# Swapping side chains on a minibinder for a DUF3630 protein

The target is a DUF3630 domain-containing protein from Alteromonadales: MFGTSTVLLGSETDDKLFEALKIVLASFGATVKEKNYNVVGSQEISVWEANINSKKIKIYSETYEGLSIKGSTELVNKIQAKVAEQVAI

The starting design is a helical minibinder of 93 residues: SEEEELERRVREILRNMPREITATIYDFLAEYGDGISEESFEKFKEEEKKDYGGVSEEVELIFEYVFRKGGSPEERKKLLEELLAEGRRKRRQ

Predicted structure:
């Protein structure tokens, strides 16, 4: 799994966190597609796919597990840092 | 036996299931959850190779276990969901 990371950004119920993620992705020029599937009956899982210069970022909102993103390690780390900055405003 | 060893390895993965493994399984289910088969998993692995450099050995073992158990696509989906649920329970303790 070289060069790919999945990181937890925070709680799936944190609306400010999700808003911050949207703002940061927009600042990178991302196009976003919803791939929302419920894969476990009593636990909801939402999946989005963002495209940034032909690089994919997957976004997972998962009941009890949180809001996380997956993609190249460098890109994921940059997004995580910018989201933290955005939330701090 | 070979099947017993595979099950033992899968149970060990579930004990310490990284988010990377669960994320990969969610990616598969989001695209192929209505038709879980060796064919759809091979197509998925080709896509993962292009996008993320492939799938981990742990993911391959979980799917090998699912396929060796056999059954319908619905039964395979149910088993995969049960494995995910077990991994989540053990993560929470």
């Amino acid at each position: 799994m070289f060069g790919t990371s999945t990181v937890l950004l925070g709680s799936e119920t944190d609306d400010k966190l999700f808003e911050a993620l949207k703002i940061v992705l927009a600042s990178f020029g991302a196009t976003v597609k919803e791939k929302n599937y419920n894969v476990v009956g009593s636990q909801e899982i939402s999946v989005w796919e963002a495209n940034i210069n032909s690089k994919k970022i997957k976004i997972y909102s998962e009941t009890y597990e949180g809001l996380s993103i997956k993609g190249s390690t460098e890109l994921v780390n940059k997004i995580q840092a910018k989201v933290a900055e955005q939330v701090a405003i | 036996s070979e099947e017993e060893e595979l099950e033992r390895r899968v149970r060990e993965i579930l004990r310490n299931m990284p988010r990377e493994i669960t994320a990969t399984i969610y990616d598969f289910l989001a695209e192929y959850g209505d038709g879980i088969s060796e064919e759809s998993f091979e197509k998925f692995k080709e896509e993962e190779k292009k996008d993320y450099g492939g799938v981990s050995e742990e993911v391959e073992l979980i799917f090998e276990y699912v396929f060796r158990k056999g059954g319908s696509p619905e039964e395979r989906k149910k088993l995969l969901e049960e494995l995910l649920a077990e991994g989540r329970r053990k993560r929470r303790q």

The site consists of target strands and neighbouring loops. It offers positive charges at Lys35, Lys56, Lys58 and Lys70, negative charges at Glu62 and Glu65, and nonpolar surface at Ile45 and Tyr60. The binder meets it with helices 2, 3 and 5.

Every structure and binding effect here is a computed estimate, not a measurement. Each trial alters the best design so far, called the template, and is compared with it.

## Trial 1: Asp51→Gly

Does Asp51→Gly make the binder stickier?

Prediction: No, less sticky. Asp51, on helix 3, forms a salt bridge with target Lys56. Glycine removes the charge and tends to loosen helices. Either could matter, though the variant cannot be placed reliably on the target.

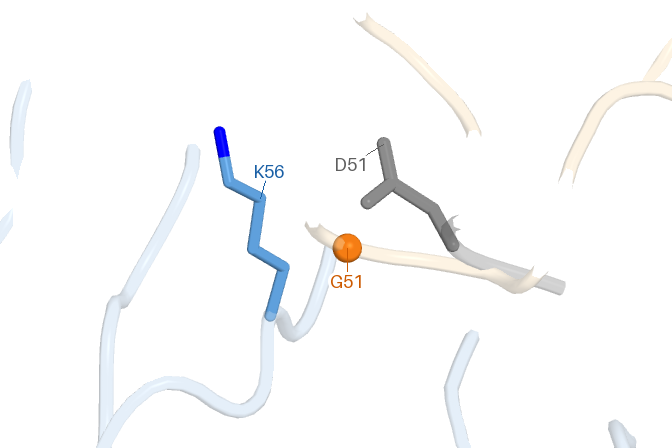
Asp51→Gly beside target Lys56, with the old side chain gray, the new residue orange and the target blue. These views use one predicted model apiece and draw its polar contacts as dashes; the text follows the consensus of the predictions, so the two can differ.

## Trial 2: Ala23→Ser and Asp27→Asn

Does the variant with Ala23→Ser and Asp27→Asn bind more strongly?

Prediction: No, it appears far weaker. On helix 2, Ala23 rests against target Tyr60, while Asp27 hydrogen-bonds to that tyrosine and pairs with target Lys58 and Lys70. Losing the charge is a plausible cause, but the swaps come together and yield no dependable bound structure.

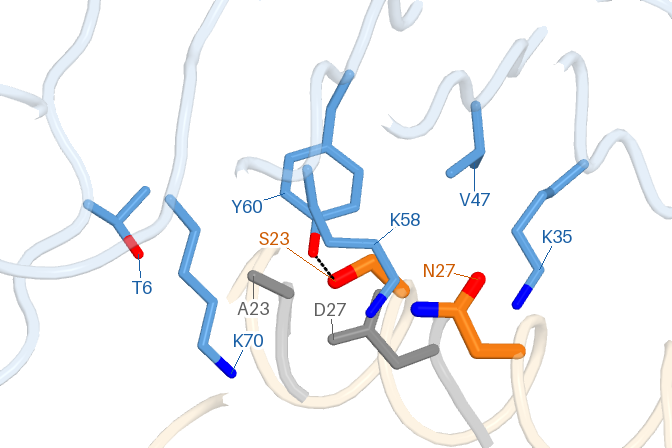
Ala23→Ser and Asp27→Asn with target Lys58, Tyr60 and Lys70.

## Trial 3: Leu29→Gln and Glu31→Arg

What is the effect of Leu29→Gln with Glu31→Arg?

Prediction: Unfavourable, as binding suffers. On helix 2, Leu29 has no consistent partner at this stage, while Glu31 pairs with target Lys35. Arginine could repel that lysine, although the variant's placement is uncertain and the glutamine may contribute.

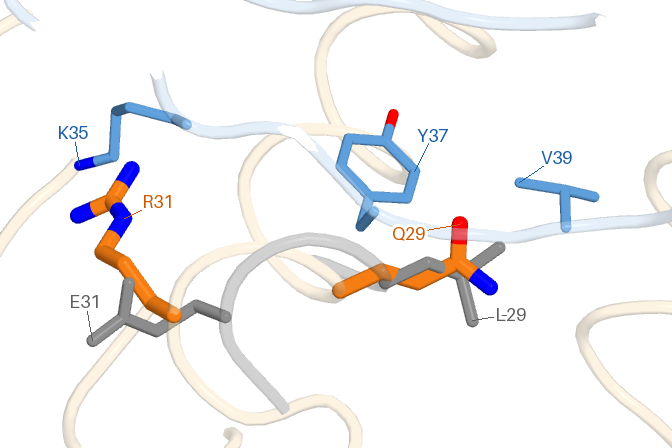
Leu29→Gln and Glu31→Arg near target Lys35, Tyr37 and Val39.

## Trial 4: Arg88→Glu

How does Arg88→Glu compare with the template?

Prediction: It probably underperforms. Arg88, on helix 5, hydrogen-bonds to target Gln43, pairs with Glu62 and lies against Glu65. No clear binding arrangement emerges for the variant, but an acid would presumably be unwelcome beside those target glutamates.

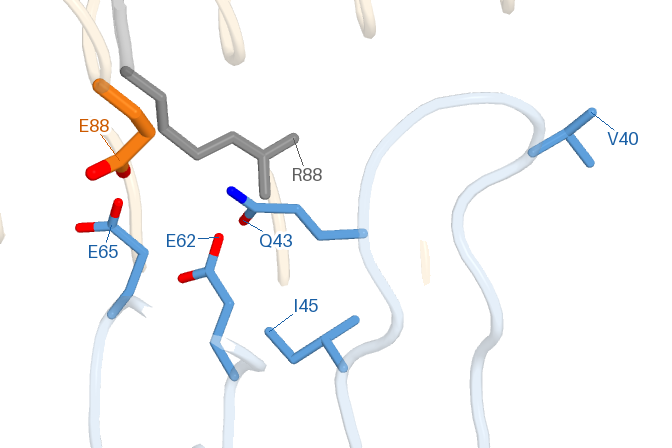
Arg88→Glu among target Gln43, Glu62 and Glu65.

## Trial 5: Glu20→Gln

How would binding shift with Glu20→Gln?

Prediction: It would probably stay about level. Glu20, on helix 2, touches target Met1, whereas glutamine hydrogen-bonds to the side chain and backbone of target Thr6. The trade appears even, and the template stays.

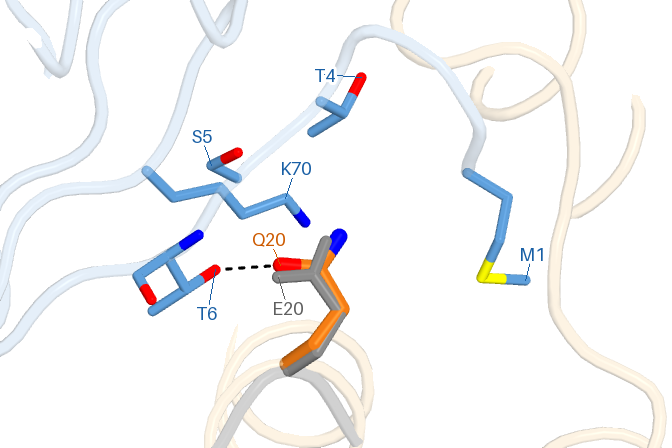
Glu20→Gln near target Met1 and Thr6.

## Trial 6: Tyr52→Phe

Is binding lost with Tyr52→Phe?

Prediction: No, it improves. Tyr52, on helix 3, leans on target Lys70. Phenylalanine keeps that contact, also nestles against target Thr4, Lys56, Lys58 and Gly71, and hydrogen-bonds to Thr4 through its backbone. Binder Asp27 also gains packing against Lys58.

Lysines have long hydrocarbon stems, and a ring without its hydroxyl may settle more easily among them. Phe52 joins the template.

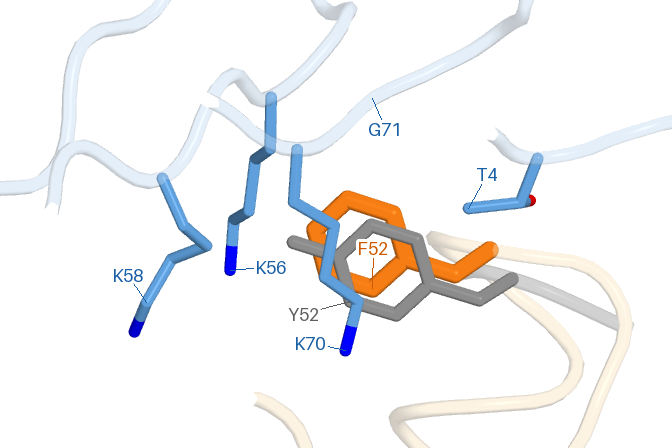
Tyr52→Phe among target Thr4, Lys56, Lys58, Lys70 and Gly71.

## Trial 7: Asp51→Gly

With Phe52 in place, does Asp51→Gly make the binder stickier?

Prediction: No, far less sticky. The salt bridge to target Lys56 disappears, and glycine finds no lasting partner. A new contact between binder Arg92 and target Tyr64 does not compensate. Both templates thus favour aspartate here, perhaps for helix stability as well as charge.

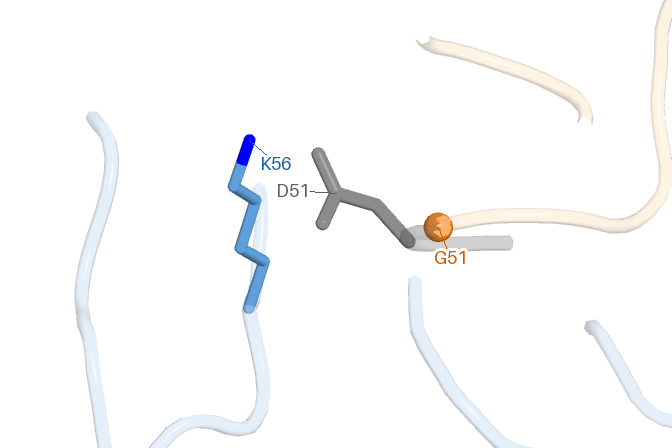
Asp51→Gly opposite target Lys56.

## Trial 8: Phe52→Glu and Glu81→Lys

Do Phe52→Glu and Glu81→Lys give stronger binding?

Prediction: No, it appears much weaker. Glu52 hydrogen-bonds to target Thr4 but loses the ring's packing, and binder Glu48 loses its salt bridge to target Lys70. On helix 5, Lys81 gives up Glu81's hydrogen bond to target Tyr37 and only grazes Val39 and Val40. Either swap could be responsible.

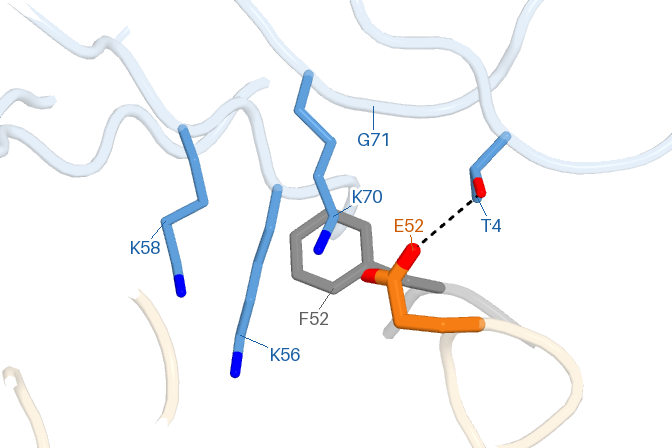
Phe52→Glu with target Thr4, Lys56, Lys58 and Lys70.

## Trial 9: Arg19→Met

What does Arg19→Met do to binding?

Prediction: The effect is unfavourable. Arg19, on helix 2, touches target Leu8 and holds Glu65 by both charge and a hydrogen bond to its backbone. Methionine lies against target Tyr60, Glu62 and Glu65, but neutral packing seems a poor substitute beside these acids. Binder Arg88 also loses its hydrogen bond to target Gln43.

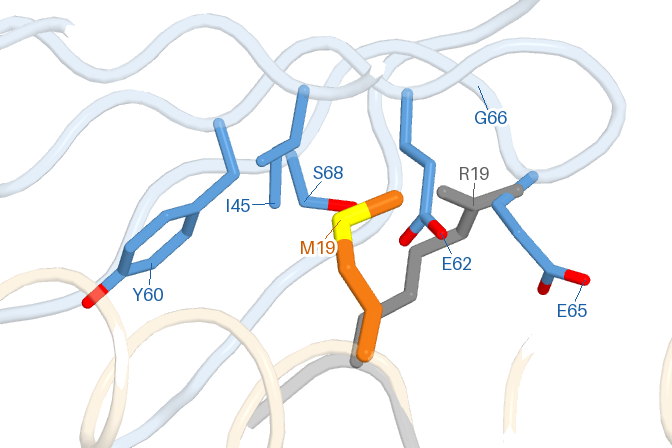
Arg19→Met near target Tyr60, Glu62 and Glu65, with the old binder laid onto the new pose.

## Trial 10: Phe52→Tyr and Arg88→Met

How do Phe52→Tyr and Arg88→Met fare against the template?

Prediction: They probably fall far short. Tyr52 keeps most of the ring's contacts but misses target Lys58. Met88 merely brushes target Gln43 and Glu62, losing arginine's hydrogen bond and salt bridge. Trial 6 suggests the tyrosine costs something, and the missing charge may add to that.

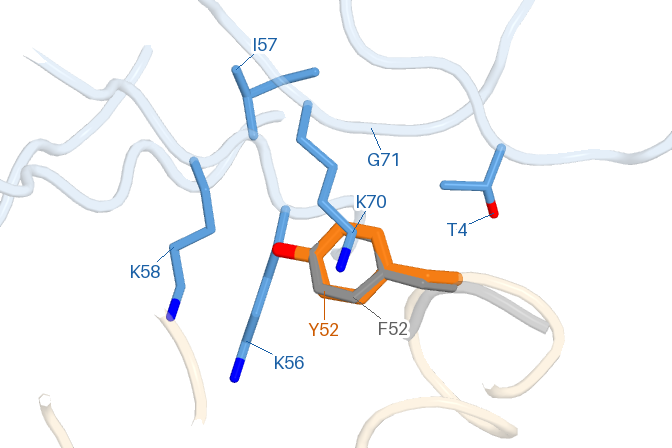
Phe52→Tyr beside target Thr4, Lys56, Lys58 and Lys70.

## Trial 11: Leu29→Trp

How would binding respond to Leu29→Trp?

Prediction: It would probably not shift. In this template Leu29 touches target Tyr37, while tryptophan reaches target Asn38 and Val40 instead. The larger ring seems to relocate the packing without improving it, so leucine stays.

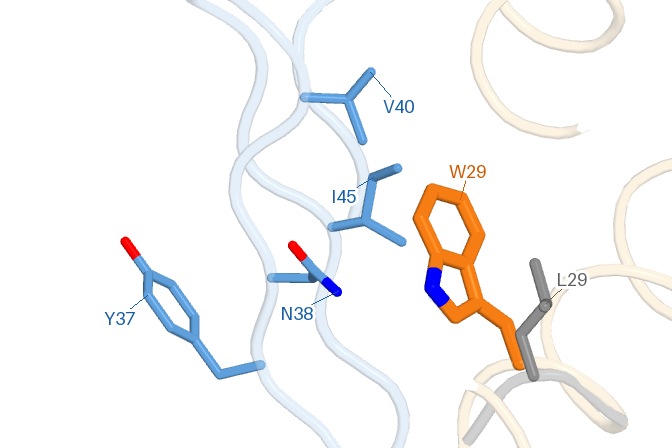
Leu29→Trp near target Tyr37, Asn38 and Val40.

## Trial 12: Arg19→Trp

Is binding lost with Arg19→Trp?

Prediction: Yes, it declines. Tryptophan contacts target Thr6 and Glu65 and hydrogen-bonds to Ser68, but cannot form the salt bridge to Glu65. Binder Arg88 again lets go of target Gln43. Together with methionine, this suggests that position 19 benefits more from charge than from bulk.

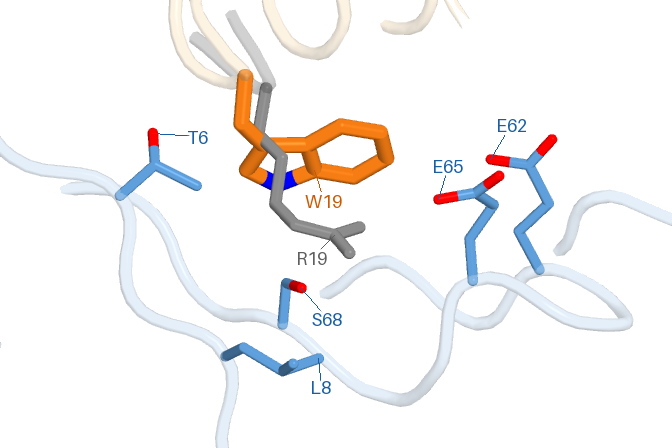
Arg19→Trp with target Thr6, Glu65 and Ser68.

## Trial 13: Arg92→Ser

Does Arg92→Ser make the binder stickier?

Prediction: No, about equally sticky. Arg92, at the end of helix 5, pairs with target Glu65, while serine makes no regular contact. Binder Arg19 and Arg91 also engage that glutamate, which may make this bridge dispensable. The template is unchanged.

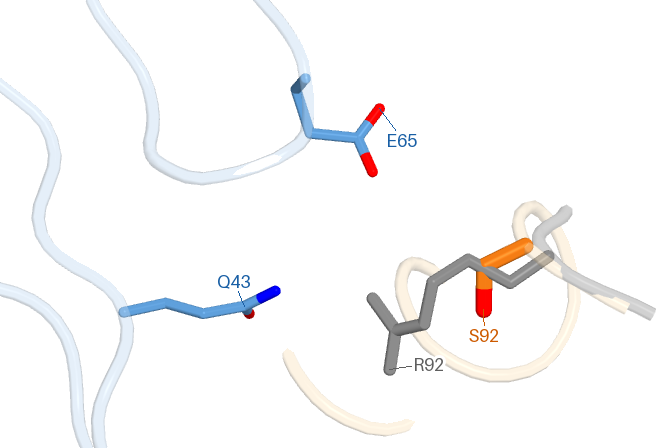
Arg92→Ser near target Gln43 and Glu65.

## Trial 14: Gly53→Gln

Does the Gly53→Gln variant bind more strongly?

Prediction: No, it appears comparable. This loop glycine has no stable partner. Glutamine touches target Gly3 and Thr4 and hydrogen-bonds to the Thr4 backbone, but binder Phe52 loses its own bond to Thr4. Gain and loss may cancel, and glycine stays.

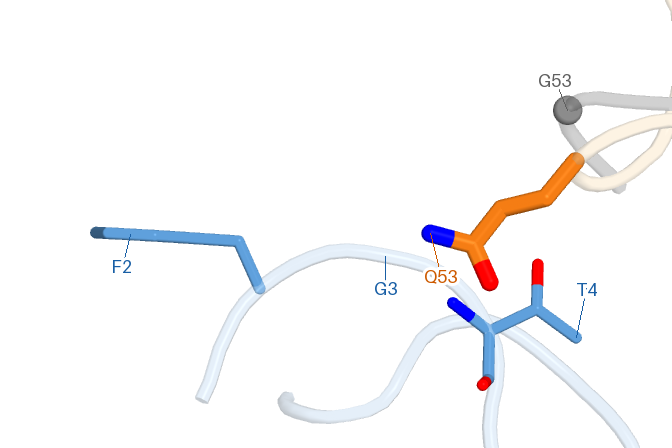
Gly53→Gln beside target Phe2, Gly3 and Thr4.

## Trial 15: Arg91→Val

What is the effect of Arg91→Val?

Prediction: Binding suffers. Arg91, on helix 5, forms a salt bridge with target Glu65, and valine offers no lasting contact in return. Binder Arg19 and Arg88 pick up salt bridges, apparently without making up the loss. Valine's poor fit in helices may also matter.

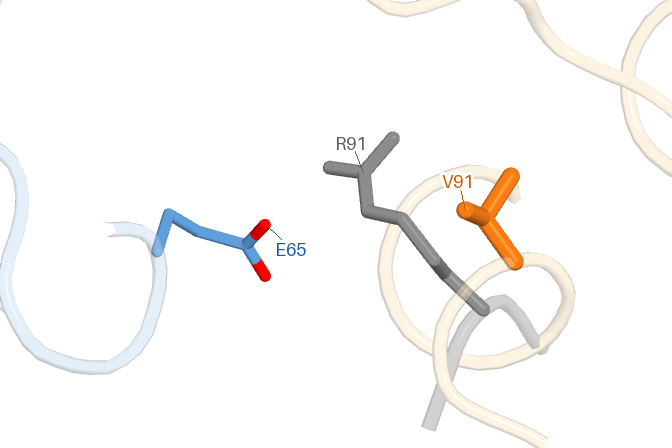
Arg91→Val opposite target Glu65.

## Trial 16: Glu48→Lys and Asp51→Lys

How does Glu48→Lys with Asp51→Lys compare with the template?

Prediction: It probably underperforms by a wide margin. These helix 3 acids pair with target Lys70 and Lys56, respectively. Reversing both would set lysine against lysine, so repulsion is a reasonable inference, although the variant has no trustworthy docked position.

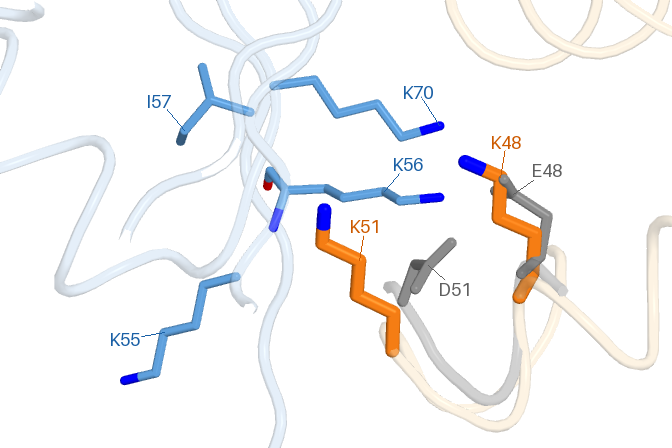
Glu48→Lys and Asp51→Lys near target Lys56 and Lys70, with the variant laid onto the earlier design's pose.

## Trial 17: Tyr26→Ile and Glu31→Asp

How would binding shift with Tyr26→Ile and Glu31→Asp?

Prediction: It would probably strengthen. On helix 2, Ile26 keeps tyrosine's packing against target Ile45 and Tyr60 but gives up its contact and hydrogen bond with Glu62. Binder Arg88 now reaches target Ile45, perhaps using the vacated room. Asp31 retains the salt bridge to target Lys35, though it sits near the like-charged target Glu49.

These contacts do not clearly explain the gain, and neither swap is tested alone. Both enter the template.

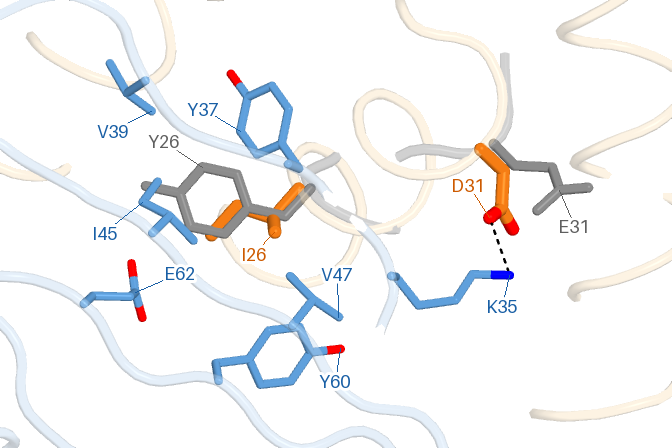
Tyr26→Ile and Glu31→Asp with target Lys35, Ile45, Tyr60 and Glu62.

## Trial 18: Ser56→Pro

Is binding lost with Ser56→Pro?

Prediction: No, it improves. Binder Ser56 sits in a loop without a consistent partner, whereas proline rests against target Met1. Its nonpolar ring suits methionine and may also steady the loop. Pro56 is carried forward.

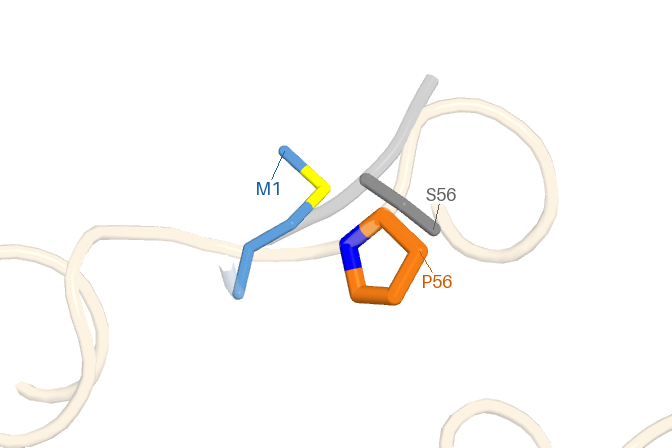
Ser56→Pro beside target Met1.

## Trial 19: Glu48→Gln and Phe52→Asn

Do Glu48→Gln and Phe52→Asn make the binder stickier?

Prediction: No, much less sticky. Gln48 only skims target Lys70, where glutamate forms a salt bridge. Asn52 touches target Thr4 but leaves the lysine stems uncovered. Lost charge and lost packing may both contribute.

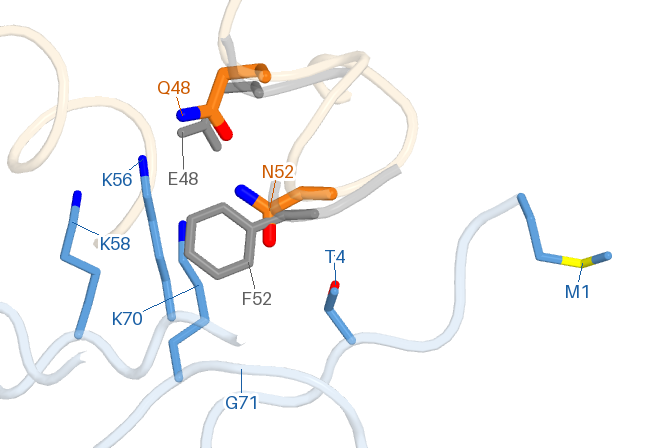
Glu48→Gln and Phe52→Asn near target Thr4, Lys56, Lys58 and Lys70.

## The final design

The best design carries Tyr26→Ile, Glu31→Asp, Tyr52→Phe and Ser56→Pro: SEEEELERRVREILRNMPREITATIIDFLADYGDGISEESFEKFKEEEKKDFGGVPEEVELIFEYVFRKGGSPEERKKLLEELLAEGRRKRRQ

It is predicted to bind far better than the starting design, and its interface is modelled with confidence.

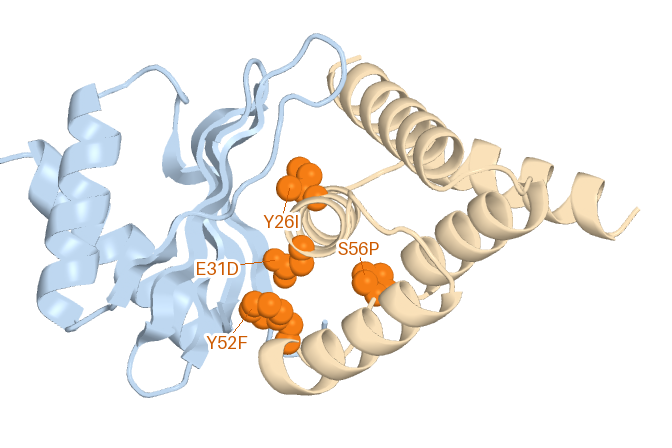
The final complex, with the target pale blue, the binder pale orange and side chains that differ from the start as orange spheres.

## What this target wants

The predictions favour acids facing the target's lysines: binder Asp27 for Lys58 and Lys70, Asp31 for Lys35, Glu48 for Lys70 and Asp51 for Lys56. Of these, only Asp51 is tested alone. Around target Glu62 and Glu65, they favour arginines at binder positions 19, 88 and 91.

For packing, they favour phenylalanine at binder position 52 among the lysine stems, and proline at 56 against target Met1. Nonpolar Ala23 and Ile26 cover the target's Tyr60 and Ile45 patch, though their support comes from paired swaps. Binder positions 20, 29, 53 and 92 each tolerate a substitution without predicted gain.

The changes to avoid are neutralising or reversing the main charges, putting glycine at 51 and replacing the ring at 52 with a smaller polar side chain. In these predictions, new contacts elsewhere do not repay such losses.